Side-chain preferences at a nanobody interface with a mycobacterial synthase

The target is 2-succinyl-6-hydroxy-2,4-cyclohexadiene-1-carboxylate synthase from Mycobacteriales, with the sequence: MTGQKPPLVLLHPFTSSGRIWDELVPLLSDHHTVYAPTGTGHRGGRTPQRRPVTTADLYDDAERWLDENNLDRPNLVGNSGGAGAAIELARRGRASSVCAISPAGFWSTSDGSAARVIRLVRLGGRVFRVMAPVAPLLLRTPLGRRLALRNFVCHGERLRPERAYALFFEDPLGCTIMNEVEPDEIQPLDPLPCPITLAWAQHARFVPAEPYGRIARDRLPGANWVDLPGTGHNAFIDAPQLVAKVILATTGAAS

The starting binder is a nanobody (VHH) of 124 residues: QVQLVESGGGLVQAGDSLTLSCAASGRTFSIYSMGWFRQHPGKEREFVASILVSSGTTYYADSVKGRFTISRDDVKNMVYLQMNSLKPEDTAVYYCAAINAVYSGGDANPYNYWGQGTQVTVSS

The site on the target combines a helical stretch carrying Arg19, Asp22, Glu23, Val25, Pro26 and Ser29, a strand formed by Thr33, Val34 and Tyr35, and loop residues including Ala36, Arg43, Gly44 and Gly45. Trp65 and Arg163 contribute from other helices. At the start, the binder's CDR1 lies against Gly44, its CDR2 meets the helical stretch and Arg163, and its CDR3 forms backbone hydrogen bonds with Val34 and Ala36. Residues are numbered sequentially along each chain, without an antibody numbering scheme. Every structure here, and every gain, loss or lack of change, is estimated by computation and has not been measured.

The first mutant, F29S in CDR1, ranks far lower than the starting design. The binder's Phe29 has no consistent contact with the target, and the serine mutant cannot be placed reliably, so contacts do not explain the loss. The aromatic ring may support the loop shape that this pose requires.

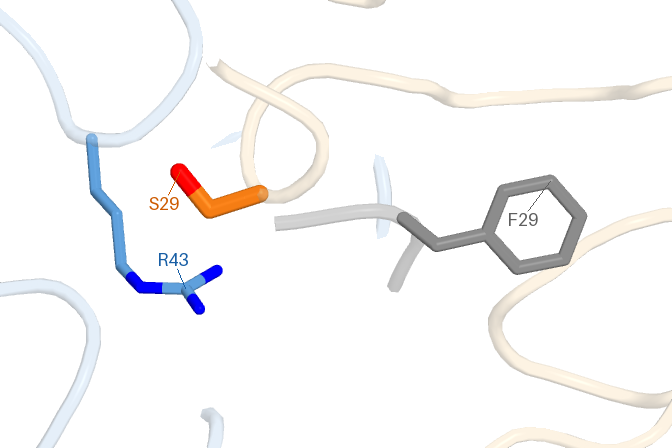
F29S is laid onto the earlier pose near target Arg43, with the old side chain in gray, the new one in orange and target residues in blue. The close-ups each come from a single predicted structure, whose polar contacts are dashed; only those that persist from model to model count as bonds in the text.

With S104Y and P110V together in CDR3, predicted binding is reduced. The binder's Ser104 hydrogen-bonds to the backbone of target Val34, while its Pro110 rests against target Tyr35. The mutant has no well-defined position on the target. Either the added bulk at 104 or the loss of a rigid proline could unsettle the loop, and the pair does not distinguish them.

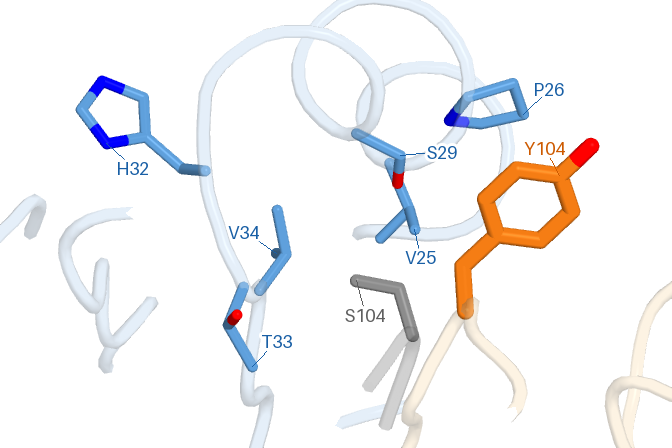
S104Y is shown with target Val25, Pro26, Ser29, His32, Thr33 and Val34.

The combination of T28N in CDR1 and S104P in CDR3 is a much poorer predicted binder. The binder's Thr28 only grazes target Arg43, whereas Ser104 bonds to target Val34, and the model finds no convincing complex once both are replaced. Proline lacks a backbone NH and restricts the chain's geometry, which could be awkward beside the target's strand, although the asparagine may share responsibility.

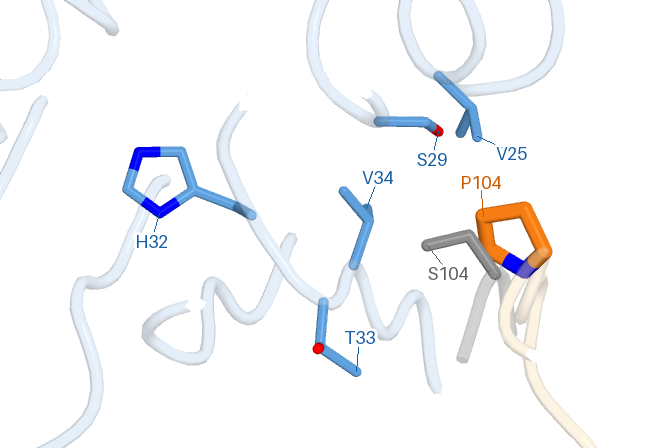
S104P is shown with target Val25, Ser29, His32, Thr33 and Val34.

Y59E in CDR2 leaves predicted binding essentially unchanged, and the starting design is retained. Tyr59 packs against and hydrogen-bonds to the target's Ser29, which the glutamate scarcely reaches. Elsewhere, the binder's Ile31 and Asn100 lose their contacts with target Gly44, while its Ser30 settles against that glycine and its Tyr32 bonds to the backbone of target Arg43. These exchanges may balance out, and the contact made by Tyr59 appears dispensable.

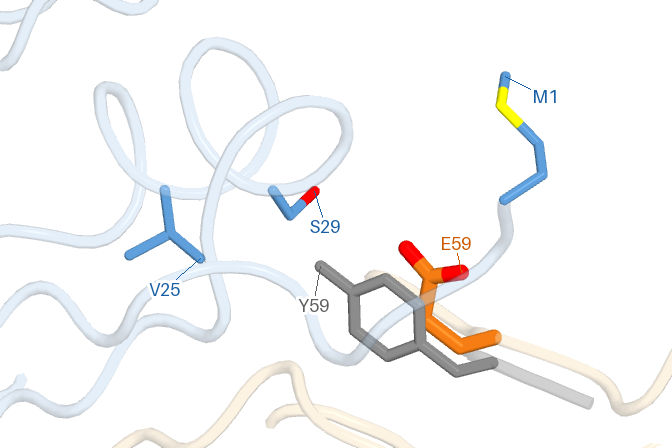
Y59E is shown with target Met1, Val25 and Ser29.

When T57I in CDR2 is combined with S104L in CDR3, the modelled interface improves greatly. Thr57 only brushes target Pro26, but Ile57 lies against Asp22, Glu23 and Pro26. Leu104 gives up the serine's hydrogen bonds to target Val34 and also meets Pro26. Both nonpolar side chains plausibly suit this helix, where the proline ring and the carbon portions of the acidic residues offer surface to bury, but neither can be credited alone.

The pose also shifts. The binder's Arg27 now bonds to the backbone of target Gly45, its Phe29 reaches Gly44, and its Tyr32 rests on Arg19. In exchange, binder Ile31 leaves Gly44 and binder Tyr59 leaves the target's Ser29. This mutant becomes the best design so far, and both mutations are carried forward.

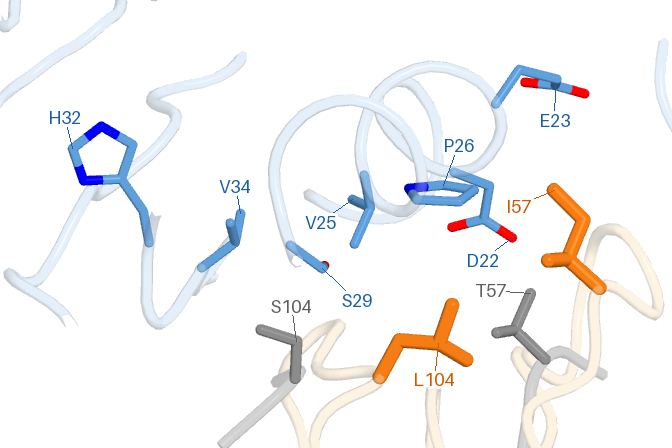
T57I and S104L are shown with target Asp22, Glu23, Val25, Pro26, Ser29, His32 and Val34.

Adding S54D in CDR2 makes the design far less likely to bind, by the model. The binder's Ser54 sits against target Arg19 and hydrogen-bonds to Arg163, while the aspartate mutant yields no dependable pose. An acid might seem well matched to these arginines, but target Asp22 is also close. The position probably favors a small, neutral side chain.

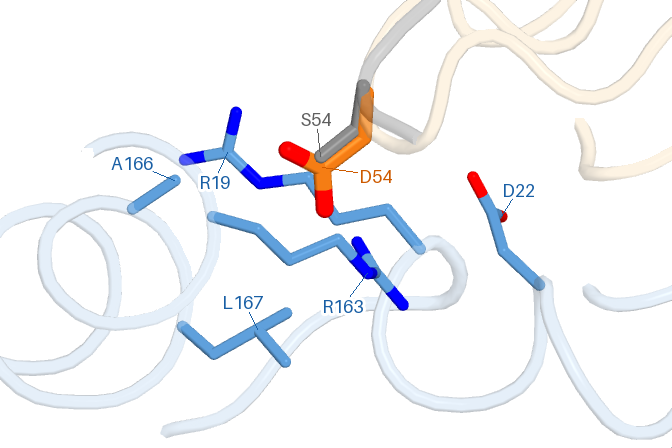
S54D is laid onto the earlier pose among target Arg19, Asp22, Arg163, Ala166 and Leu167.

F29S is then made again, now alongside Ile57 and Leu104, and the mutant ranks higher than the best design so far. In the shifted pose, the binder's Phe29 lies against target Gly44 and bonds through its backbone to Arg43, whereas the serine touches both only lightly. The contacts therefore do not account for the gain. A smaller residue may let CDR1 settle more easily in this arrangement, and the contrast with the first mutant shows that a mutation's effect depends on its background. The serine is kept.

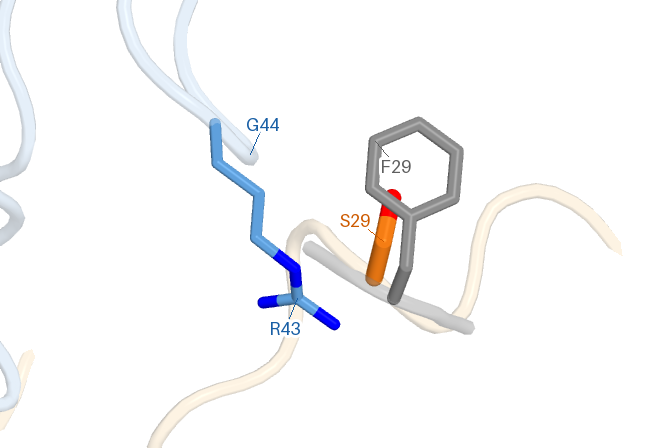
F29S is shown with target Arg43 and Gly44.

Predicted binding is sharply reduced by N100T and A101V, neighbouring mutations in CDR3. The binder's Asn100 no longer has a stable target contact, and its Ala101 just reaches target Ala36, Pro37 and Trp65. No reliable complex emerges for the mutant, and the sparse original contacts explain little. Two adjacent beta-branched residues may constrain the loop unfavorably, or the asparagine may help to shape it.

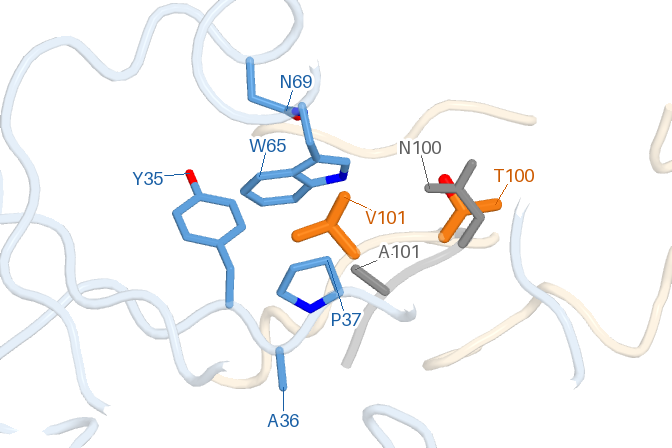
N100T and A101V are laid onto the earlier pose near target Tyr35, Ala36, Pro37, Trp65 and Asn69.

The mutant carrying S54Q in CDR2 and V102S in CDR3 ranks much lower. Besides the contacts of binder Ser54 with target Arg19 and Arg163, it puts at risk those of binder Val102, which packs against Arg19 and Ala36 and pairs with the Ala36 backbone. The mutant's placement is uncertain. Serine could keep a backbone bond but offers less nonpolar surface, and glutamine may be too long for position 54, so either could be responsible.

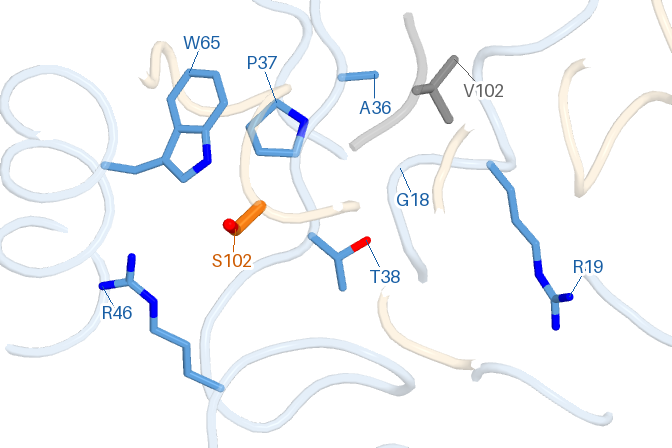
V102S is laid onto the earlier pose among target Gly18, Arg19, Ala36, Pro37, Thr38, Arg46 and Trp65.

S55R alone, in CDR2, gives a far poorer predicted binder. The binder's Ser55 hydrogen-bonds to target Asp22 through both side chain and backbone, makes a backbone bond to Arg160, and fits against Asp22 and Arg163. With arginine, the model cannot settle on a complex. Although it could in principle pair with Asp22, a long cation probably fits badly in a close network already bordered by arginines.

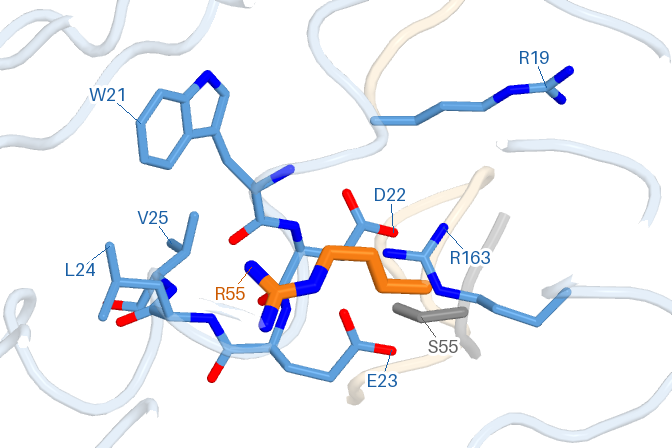
S55R is laid onto the earlier pose among target Arg19, Trp21, Asp22, Glu23, Leu24, Val25 and Arg163.

The modelled interface also deteriorates severely with S55G in CDR2 and Y103F in CDR3. Each removes a hydroxyl, one from the binder serine that bonds to target Asp22 and the other from the binder tyrosine that lies on target Thr33 and Tyr35. No trustworthy pose results. Since phenylalanine preserves the ring, the lost serine bond and the flexibility of glycine seem the likelier causes, though the mutations are not separated.

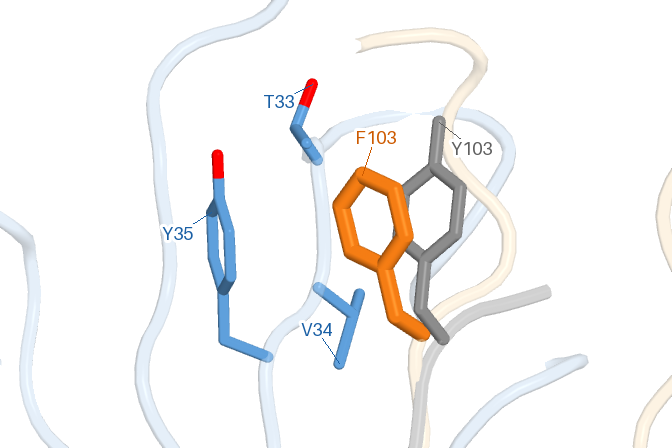
Y103F is shown with target Thr33, Val34 and Tyr35.

With I99S and A101V in CDR3, predicted binding is improved. Neither isoleucine nor serine at binder position 99 makes lasting contact with the target. Val101, however, packs against target Tyr35, Ala36 and Trp65, where alanine makes only glancing contacts, while binder Leu104 loosens its contact with target Val25. The larger nonpolar group plausibly fills space beside the aromatic rings. Because the same valine fares badly with N100T, any benefit seems to depend on its neighbours, and Ser99 may contribute through loop shape. Both mutations enter the best design so far.

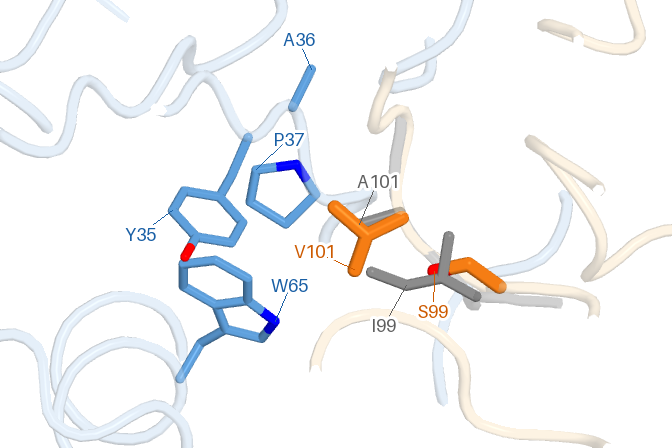
I99S and A101V are shown near target Tyr35, Ala36, Pro37 and Trp65.

I57V in CDR2 together with L104Y in CDR3 makes the design less likely to bind, by the model. Val57 keeps the contact with target Pro26 but loses those of isoleucine with Asp22 and Glu23. Tyr104 packs against the target's Val25, Pro26 and Ser29, which leucine now only skims, and restores a backbone bond to Val34. Target Gly44 also gains a contact with binder Tyr32 and loses one with binder Arg27. The fuller contact at 104 is thus not enough, perhaps because coverage of the helix by Ile57 matters more, or because tyrosine strains the loop.

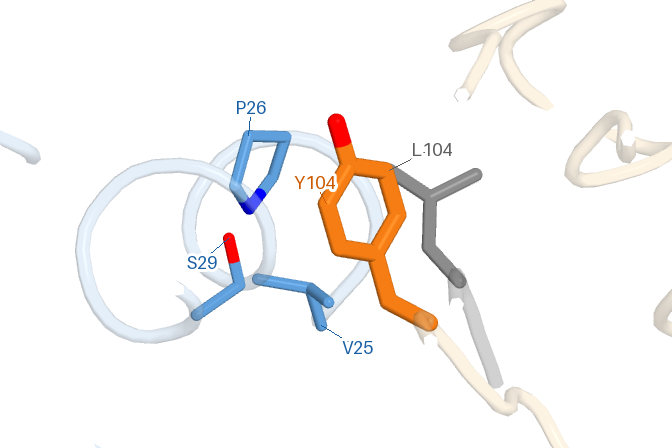
L104Y is shown with target Val25, Pro26 and Ser29.

L52R and S55A, both in CDR2, produce a mutant that ranks far lower. The binder's Leu52 rests against target Asp22 and its Ser55 hydrogen-bonds to that residue, and no credible pose is found after their replacement. Alanine lacks the hydroxyl, while arginine brings length and charge to a packing position. Neither effect is isolated, but the result agrees with the other replacements of Ser55.

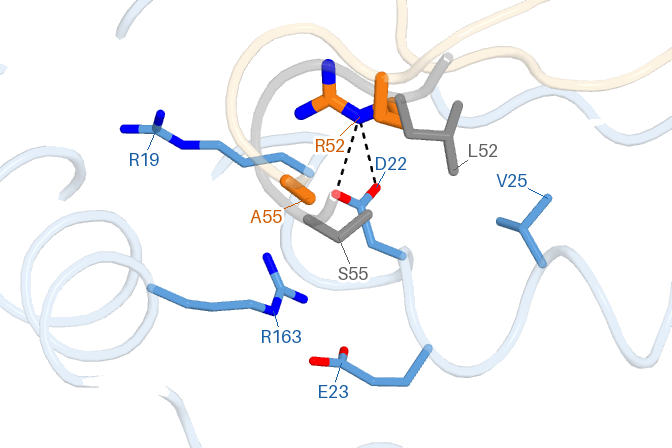
L52R and S55A are shown near target Arg19, Asp22, Glu23, Val25 and Arg163.

The best design overall carries F29S, T57I, I99S, A101V and S104L. It is a far better predicted binder than the starting design, and its interface is modelled with confidence. Its sequence is: QVQLVESGGGLVQAGDSLTLSCAASGRTSSIYSMGWFRQHPGKEREFVASILVSSGITYYADSVKGRFTISRDDVKNMVYLQMNSLKPEDTAVYYCAASNVVYLGGDANPYNYWGQGTQVTVSS

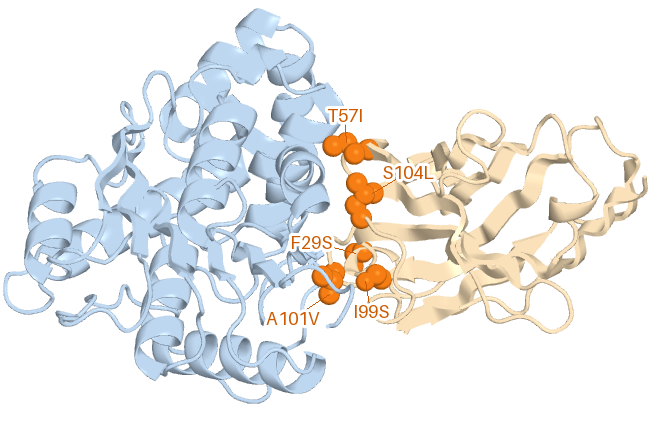
The whole final complex is shown with the target in pale blue, the binder in pale orange and side chains that differ from the start as orange spheres.

Against this target, the predictions favor small, neutral hydroxyl side chains at binder positions 54 and 55, where serines bond to target Arg163 and Asp22. Around them, they favor aliphatic packing on the helix, with Leu52 against target Asp22 and Ile57 spanning Asp22, Glu23 and Pro26, accompanied by leucine at 104. In CDR3, the preferred arrangement has Val101 beside target Tyr35 and Trp65, Val102 paired with the Ala36 backbone, and Tyr103 and Pro110 against Tyr35, with serine at 99 and asparagine at 100 in the same loop. CDR1 engages the target's loop from Arg43 to Gly45 through Arg27, Ser29, Ser30 and Tyr32, although serine at 29 is favored only in the background containing Ile57 and Leu104.

The predictions most clearly disfavor aspartate at 54 and arginine at 55, even with opposite charges nearby. Removing the hydroxyl at 55, lengthening residue 54, shortening residue 57, or introducing threonine at 100, serine at 102, or proline or tyrosine at 104 also accompanies lower rankings, though each of these is seen only in combination with another mutation.